The binder covers a patch of its target built mainly from the faces and ends of several helices, with loops between them and a strand at one edge. The patch is mostly polar and rich in arginine, with a few places where greasy side chains can settle. The target is the probable cell division protein WhiA from Actinomycetes, and the chain shown may be one domain of it. The binder is a minibinder of 84 residues. All structures and outcomes below are computed predictions; none is a laboratory measurement.

Target, WhiA: MALTADVKGELVAIVSRKNTVRAAELATILRFSGGLHIISHRLAVEVELDSAPLATRVRRDLAELYGVRSEGSIVSAGGSRRTTSWLVRVVEGGDTLARQTGLLDQRGRPVRGLPNRLTTGSREELAAVWRGAFLAQGSLTDPGRSAALEVVCPGNEAAMAIVGAAGRLGIQAKSREVRGVHRVASATARASARC

Starting binder, the first baseline: MVKAKVVMLAGGPFNAIAREGDKRVVLNYFDNEHFRVTKKGSIKIDKNSELYKIAKKISEKYSGDNTFPAPDDLLKEIKKIMDQ

Modelled complex:
């Protein structure tokens, strides 16, 4: 069994009773694996996820926190696609959702990082940011306490946001860019995964 | 019967989510400049409306990150929207 998938399965099962913690996790998932699309002159939020349990969790969080309906679909492995993906799309209320979750600023302009509130929040919110980033784009390279944890980031601003969150949690994490792809790594993957 | 709840997102912003059978109304309050109602599409609400005044009051009164049943004055305004 793949270690990354096992850890993600454990993290998906963690559901906070605090709305702000759930919202921080969701907003980070949307930033790291999601984006904005125009569909029939409406702004939609779409996110591509790598497991059915995560997609189910995202759809539940969207409905319970924001009251939005979402559409789910599956993109099967085959051809040039090596793995199955689960797409979650919010069309109705997508513009409002994008503002509430920080994909857009208050003036409706695209944002590339995370809202400042998330990166300056409580330790629980910071842990939720890291959990969301890992669920969205995280991987583990070696088992055990020395295993490397890595998160692929959509850009420098998102990478800096989770480096900052790690610092406030007392976890050492470093950002690097290889061929235009920003990655954040931590040598203490066990401590990071427990967040 | 209309069932409605307020989902506080800490520090004032909140969503109110209301349901009656297949009908759904969602209120999204961010601040004084951003208040929207979703029923059959998103609509902006006049800052001088009773609904906006109630939403502002909720934002100022409650500061937690919990969920609770909609107060009576909010529920009354939601019922008007559902009947439109």
């Amino acid at each position: 069994m793949a270690l990354t998938a096992d850890v993600k399965g454990e993290l998906v099962a963690i559901v906070s009773r605090k709305n702000t913690v759930r919202a921080a996790e969701l907003a980070t998932i949307l930033r790291f694996s999601g984006g904005l699309h125009i569909i029939s002159h409406r702004l939609a939020v779409e996110v591509e996820l790598d497991s059915a349990p995560l997609a189910t969790r995202v759809r539940r969080d969207l409905a319970e926190l924001y009251g939005v309906r979402s559409e789910g679909s599956i993109v099967s492995a085959g051809g040039s696609r090596r793995t199955t993906s689960w797409l979650v799309r919010v069309v109705e209320g997508g513009d409002t959702l994008a503002r509430q979750t920080g994909l857009l600023d208050q003036r409706g302009r695209p944002v590339r990082g995370l809202p400042n509130r998330l990166t300056t929040g409580s330790r629980e919110e910071l842990a939720a940011v890291w959990r969301g980033a890992f669920l969205a784009q995280g991987s583990l390279t070696d088992p055990g306490r020395s295993a490397a944890l890595e998160v692929v980031c959509p850009g420098n601003e998102a990478a800096m946001a989770i480096v900052g969150a790690a610092g406030r949690l007392g976890i050492q994490a470093k950002s690097r860019e290889v061929r235009g792809v920003h990655r954040v790594a931590s040598a203490t993957a066990r401590a990071s995964a427990r967040c | 019967m209309v069932k409605a709840k307020v989902v506080m997102l800490a520090g004032g912003p909140f969503n109110a989510i209301a349901r009656e059978g297949d009908k759904r109304v969602v209120l999204n309050y961010f601040d004084n400049e951003h208040f929207r109602v979703t029923k059959k599409g998103s609509i902006k609400i006049d800052k001088n409306s009773e609904l906006y005044k109630i939403a502002k009051k909720i934002s100022e009164k409650y500061s937690g990150d919990n969920t609770f049943p909609a107060p009576d004055d909010l529920l009354k305004e939601i019922k008007k929207i559902m009947d439109q």

In the starting model, binder V7 and M8 lie near target N19 and L65, while binder I17 and V26 rest on target G67. Binder N15 and N28 both hydrogen-bond to target Q100. Further along, binder F30 sits against target R99 and Q100, and binder R36 forms a salt bridge with target D95. A binder loop, D65 to N66, leads into T67, and all three residues meet target N19.

## Mutant 1: V7Y

The substitution swaps a small greasy side chain on the binder's first strand for a large aromatic one with a hydroxyl. The mutant is predicted to bind far worse, and the baseline stays. V7 nestles against target N19 and L65. With Y7 the model no longer settles on a trustworthy arrangement, so no new contacts can be read. Tyrosine is much bulkier than valine, and the likely reason is that this spot lacks room for it.

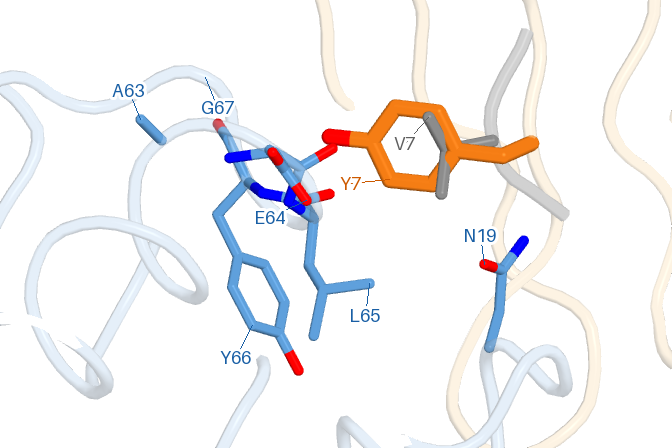
V7Y laid onto the earlier design's pose, with the old side chain in gray, the new one in orange, and target residues including N19, L65 and Y66 in blue. Here and below, any dashes link polar atoms that lie close in one sampled model; only those that persist from model to model count as bonds in the text.

## Mutant 2: D65A

This substitution, in a binder loop, removes a negative charge and leaves a methyl group. Predicted binding is stronger, and D65A joins the baseline. D65 touches target K18 and T20 and hydrogen-bonds to N19 and T20; A65 keeps no lasting contact. Elsewhere, binder L9 now rests on target Y66, A10 reaches R117, and the side chain of N66 hydrogen-bonds to the backbone of R17. The losses at position 65 alone would suggest the opposite result, so the gains nearby may be what compensates.

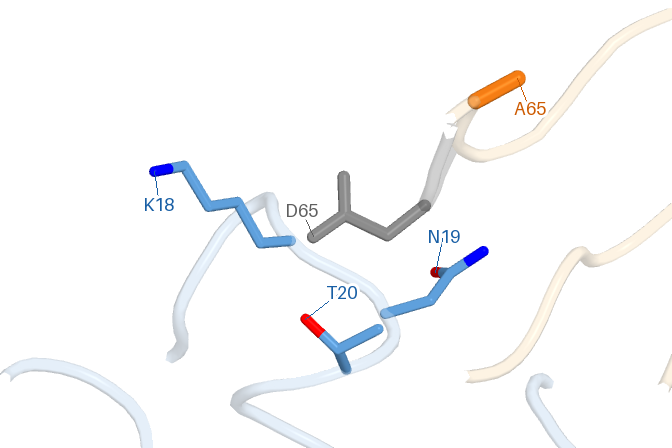
D65A, with target residues K18, N19 and T20.

## Mutant 3: N28Q and T67S

N28Q lengthens an amide side chain on the third strand; T67S trims a methyl group from a residue next to target N19. The modelled interface deteriorates sharply, and the baseline stays. Yet Q28 still touches target T96 and adds a hydrogen bond to Q100, and S67 keeps the bond to N19. The losses lie elsewhere: binder V7 leaves N19, A10 leaves R117 and N15 leaves Y66, while binder R36 comes close to R99, a pairing of like charges. Those shifts may explain the drop, but the pair cannot say which substitution causes it.

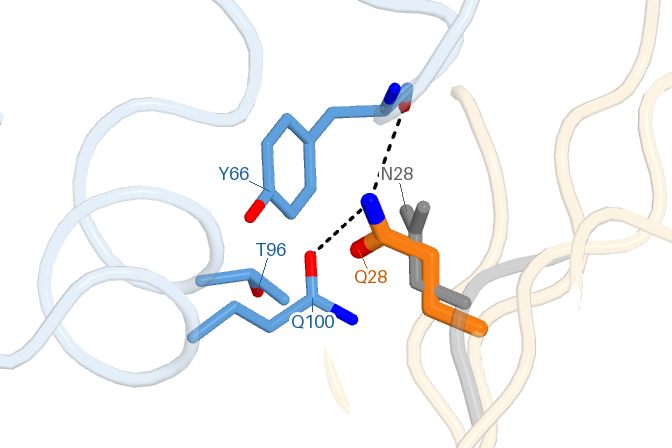
The N28Q substitution, with target residues Y66, T96 and Q100.

## Mutant 4: E60K and S63E

One substitution reverses a charge on the binder's helix, and the other puts a negative charge in the loop that follows. Predicted binding is improved, and both changes are carried forward. Neither position has a lasting target contact before or after. The one recorded shift is that binder R19 no longer sits close to target R69, which eases a repulsion between like charges. That may help, but the contacts do not account for the result, and the two substitutions cannot be separated.

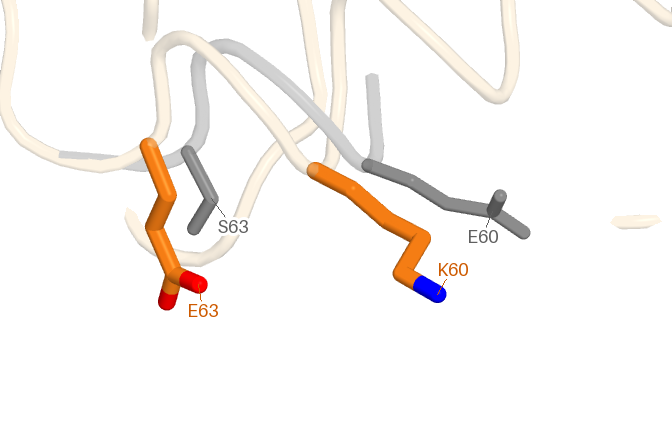
E60K and S63E, with no target residue close enough to be drawn.

## Mutant 5: N28Q

Here the longer amide is tried alone on the new baseline. It is predicted to bind far worse, so N28 stays. Both side chains touch target T96 and hydrogen-bond to Q100, so the local chemistry looks nearly identical. The only other change is that binder A10 loses target T20. The extra length of glutamine may disturb the fit in this setting, though the contacts show little of it.

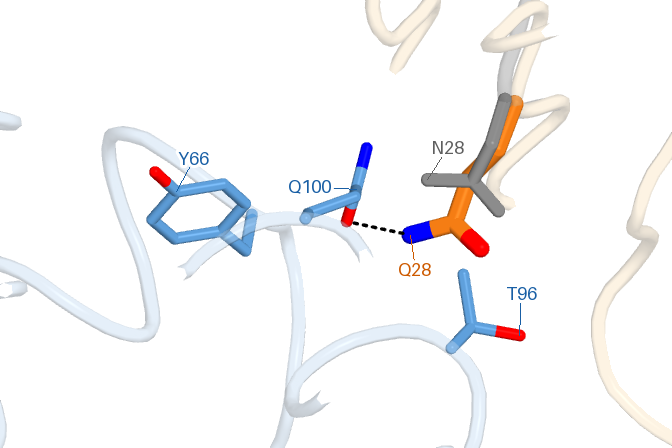
N28Q on its own, with target residues Y66, T96 and Q100.

## Mutant 6: N28Q and A65D

The longer amide returns, together with the aspartate that the starting binder carried at position 65. This mutant too is expected to reduce affinity by a large margin, and the baseline stays. D65 regains target K18, N19 and T20, and Q28 holds T96 and Q100. Meanwhile, binder A10 loses T20, and N66 loses its bond to the backbone of R17 and its contact with K18. Since N28Q alone fares just as badly, this pair says little about A65D; it shows only that the regained contacts do not rescue the mutant.

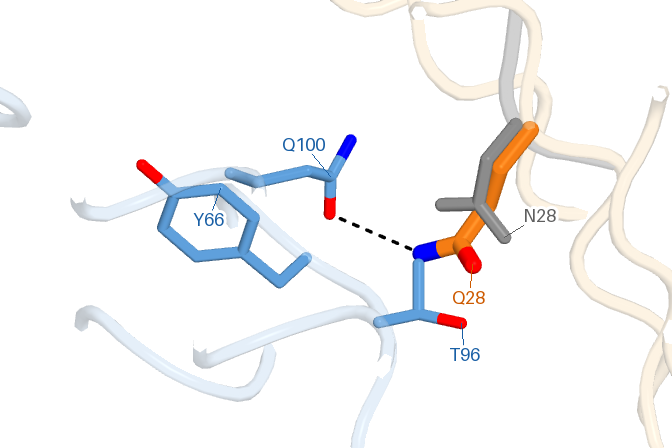
The N28Q substitution in this mutant, with target residues Y66, T96 and Q100.

## Mutant 7: G11D

The substitution gives a loop glycine a charged side chain. Predicted binding is weaker, and the baseline stays. Position 11 has no lasting target contact with either residue. Next to it, A10 loses target T20, while L9 gains L65. Aspartate is larger than glycine and charged, so it may nudge its neighbours out of place.

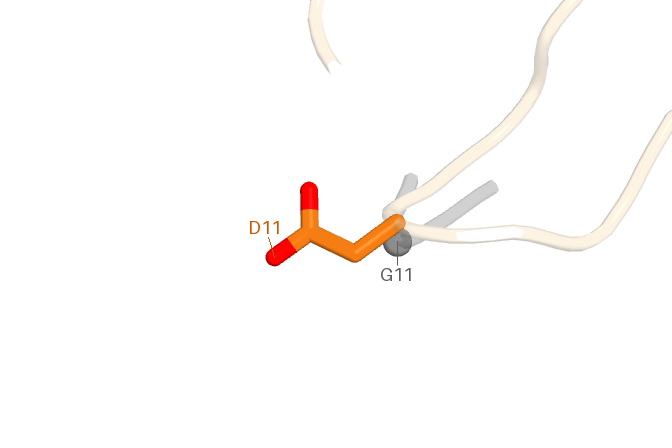
G11D, with no target residue close enough to be drawn.

## Mutant 8: F30I

An aromatic ring on the third strand gives way to a smaller, branched greasy side chain. Predicted binding is essentially unchanged, and the baseline keeps F30. The phenylalanine lies against target T96, R99 and Q100; isoleucine keeps R99 and Q100 but drops T96. Binder H34 gains a hydrogen bond to R99, and R36 gains contact with G93. These gains may offset the smaller surface.

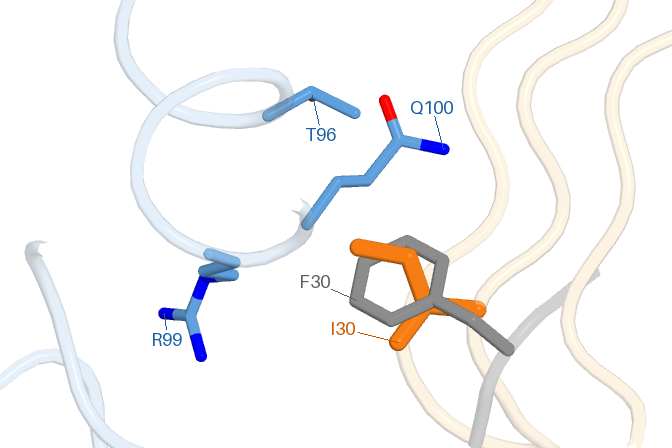
F30I, with target residues T96, R99 and Q100.

## Mutant 9: K39M

This loop substitution replaces a positive charge with a neutral, greasy side chain. The mutant is predicted to bind worse, and the baseline stays. K39 only grazes target E92, and M39 has no lasting contact. Binder F30 also loses R99. Losing a positive charge near a glutamate may contribute, though the original contact is slight.

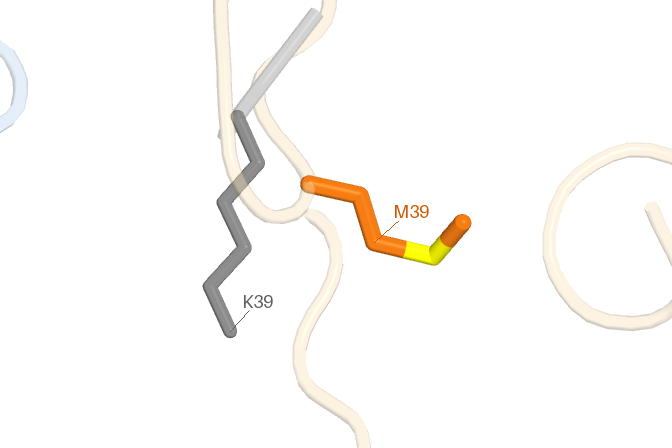
K39M, with the old binder laid onto the new pose and no target residue close enough to be drawn.

## Mutant 10: N28Q and T67S

This pair now meets the baseline that carries K60 and E63. Predicted binding is reduced, plainly but not drastically, and the baseline stays. Q28 keeps target T96 and Q100, S67 keeps N19, and no contact explains the drop. N28Q alone does even worse on this same baseline, so nothing here marks T67S as the harmful half.

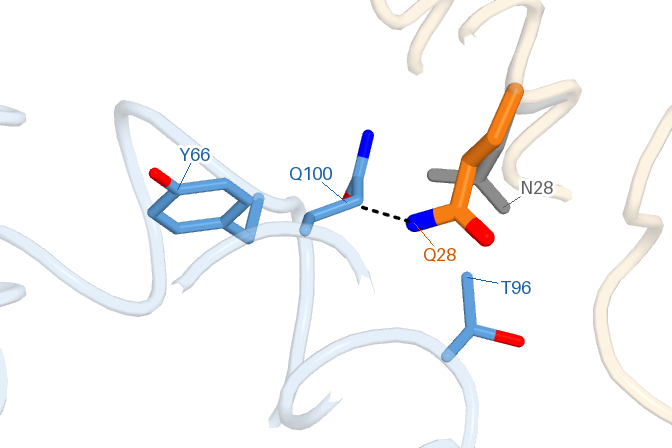
The N28Q substitution in this mutant, with target residues Y66, T96 and Q100.

## Mutant 11: I17R

A greasy side chain on the second strand becomes a long, positively charged one. The modelled interface deteriorates badly, and the baseline stays. I17 rests on target G67; with R17 the model gives no dependable placement. Arginine brings bulk and charge to a greasy contact, in a region where target R69 is already positive, which probably explains the loss.

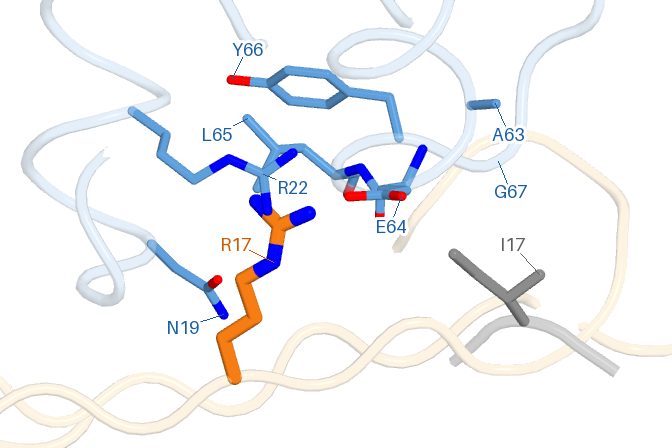
I17R laid onto the earlier design's pose, with target residues including R22, L65, Y66 and G67.

## Mutant 12: A10L

The substitution enlarges a small loop side chain. It is expected to reduce affinity, and the baseline stays. Alanine and leucine touch the same target residues, T20 and R117, so the contact pattern gives no explanation. The added bulk may simply fit less comfortably.

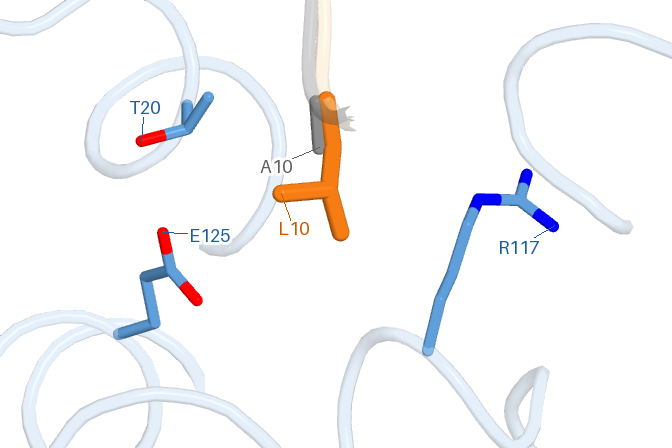
A10L, with target residues T20, R117 and E125.

## Mutant 13: N28Q and H34L

The longer amide appears again, this time with a fourth-strand histidine changed to leucine. Predicted binding is stronger, and both substitutions enter the baseline. Q28 now hydrogen-bonds to the backbone of target Y66 and to T96, where N28 bonded to Q100. Position 34 has no lasting target contact either way. Nearby, binder D31 and E33 form salt bridges with R99, and F35 meets T96, while R36 leaves T96 and N66 leaves K18. The new pairings of opposite charge are a plausible source of the gain. N28Q alone is predicted to be harmful on the same baseline, so its partner seems to matter, but H34L is never tested by itself.

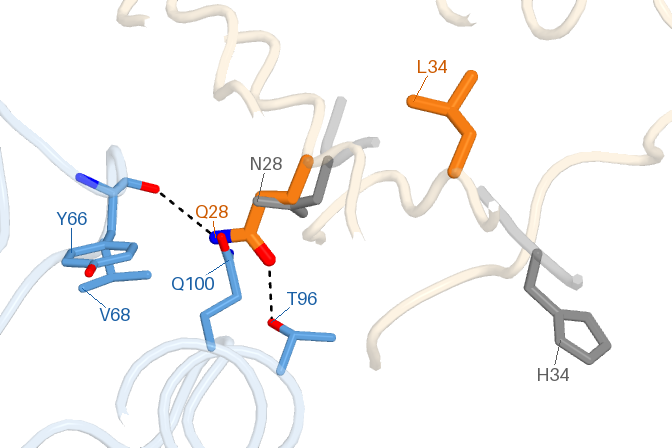
N28Q and H34L, with target residues Y66, V68, T96 and Q100.

## Mutant 14: E33D

The negative charge stays, on a shorter side chain. Predicted binding is unchanged to any meaningful degree, and the baseline keeps E33. E33 forms a salt bridge with target R99, whereas D33 has no lasting contact, as its shorter reach might suggest. Binder D31 also pairs with R99, which may soften the loss.

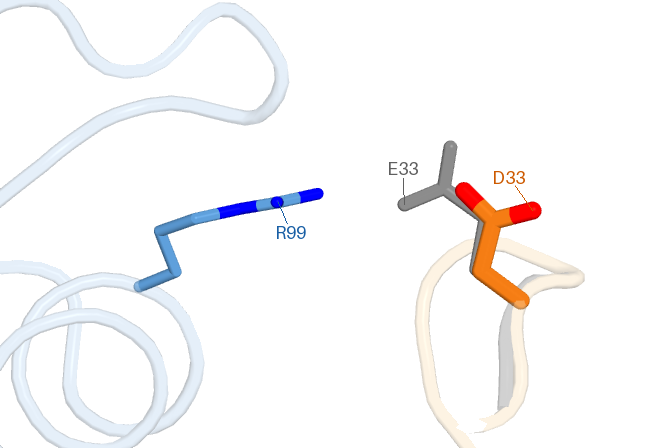
E33D, with target residue R99.

## Mutant 15: A10V and Q28D

One substitution adds modest bulk in the loop; the other replaces a neutral amide with a shorter, negatively charged side chain. The mutant is predicted to bind far worse, and the baseline stays. A10 touches target T20, and Q28 bonds to T96 and the backbone of Y66; the new model is too uncertain to show what replaces them. Aspartate cannot offer glutamine's neutral amide, but the two changes remain entangled.

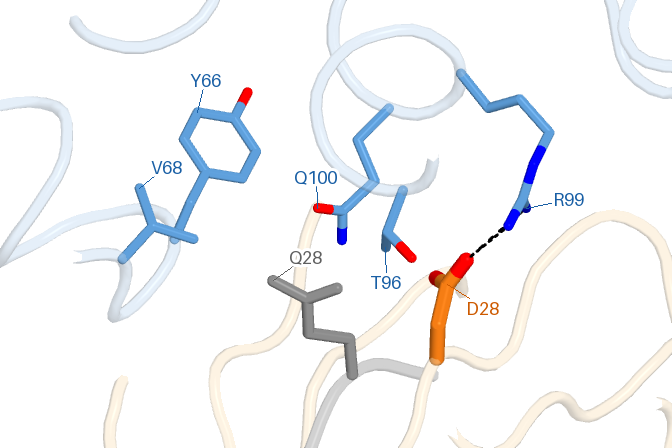
The Q28D substitution, with target residues Y66, V68, T96, R99 and Q100.

## Mutant 16: N15Q and N66S

N15Q lengthens an amide on the second strand, and N66S shortens a polar loop residue. Predicted binding is far weaker, and the baseline stands. N15 touches target Y66 and hydrogen-bonds to Q100 and the backbone of L65; N66 bonds to N19 and the backbone of R17. No reliable pose remains to compare. Changed side-chain length at either well-bonded site could be responsible.

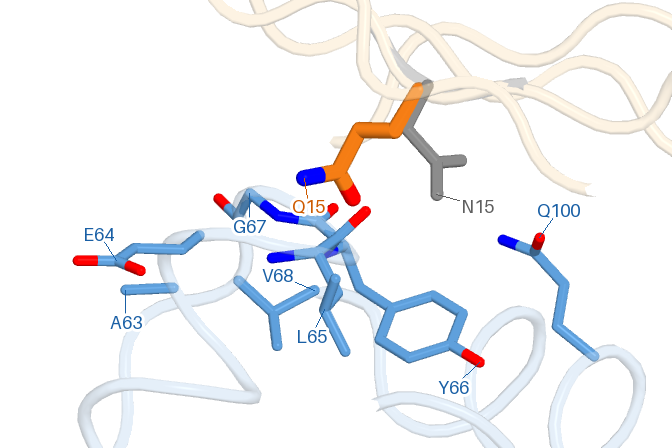
The N15Q substitution laid onto the earlier design's pose, with target residues including L65, Y66, G67 and Q100.

## The final design

The best design is the baseline from mutant 13, carrying D65A, E60K, S63E, N28Q and H34L. It is predicted to bind far better than the starting binder.

Final binder: MVKAKVVMLAGGPFNAIAREGDKRVVLQYFDNELFRVTKKGSIKIDKNSELYKIAKKISKKYEGANTFPAPDDLLKEIKKIMDQ

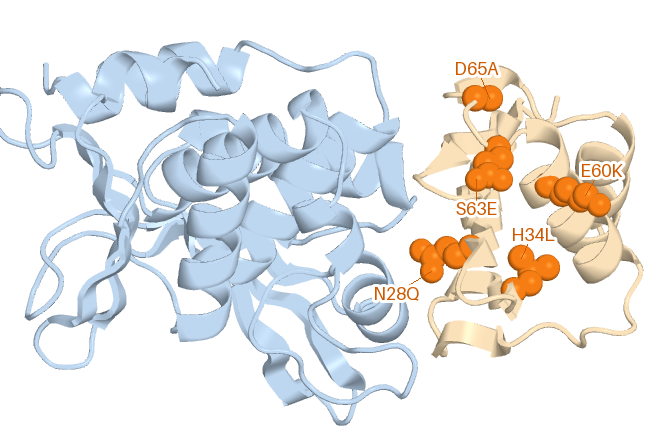
The whole final complex, with the target in pale blue, the binder in pale orange, and the side chains that differ from the start as orange spheres.

## What this target wants from a binder

The predictions favor compact, greasy side chains where the binder meets N19, L65 and G67 of the target: valine at 7 and isoleucine at 17, not a bulky tyrosine or a charged arginine. Alanine at 10 is favored over leucine, and glycine at 11 over aspartate.

Around target Y66, T96 and Q100, neutral amides do the work. N15 and N66 are best kept, though they are only tested together. At position 28, glutamine is favored only alongside leucine at 34; without it, asparagine is predicted to be better. Aspartate at 28 looks risky, though it is tried only with A10V.

Target R99 invites negative charge, supplied by binder D31 and E33, and tolerates either phenylalanine or isoleucine at 30. Lysine at 39 is favored over methionine. At position 65, alanine is favored over aspartate despite making fewer contacts, a reminder that a longer contact list need not mean stronger predicted binding.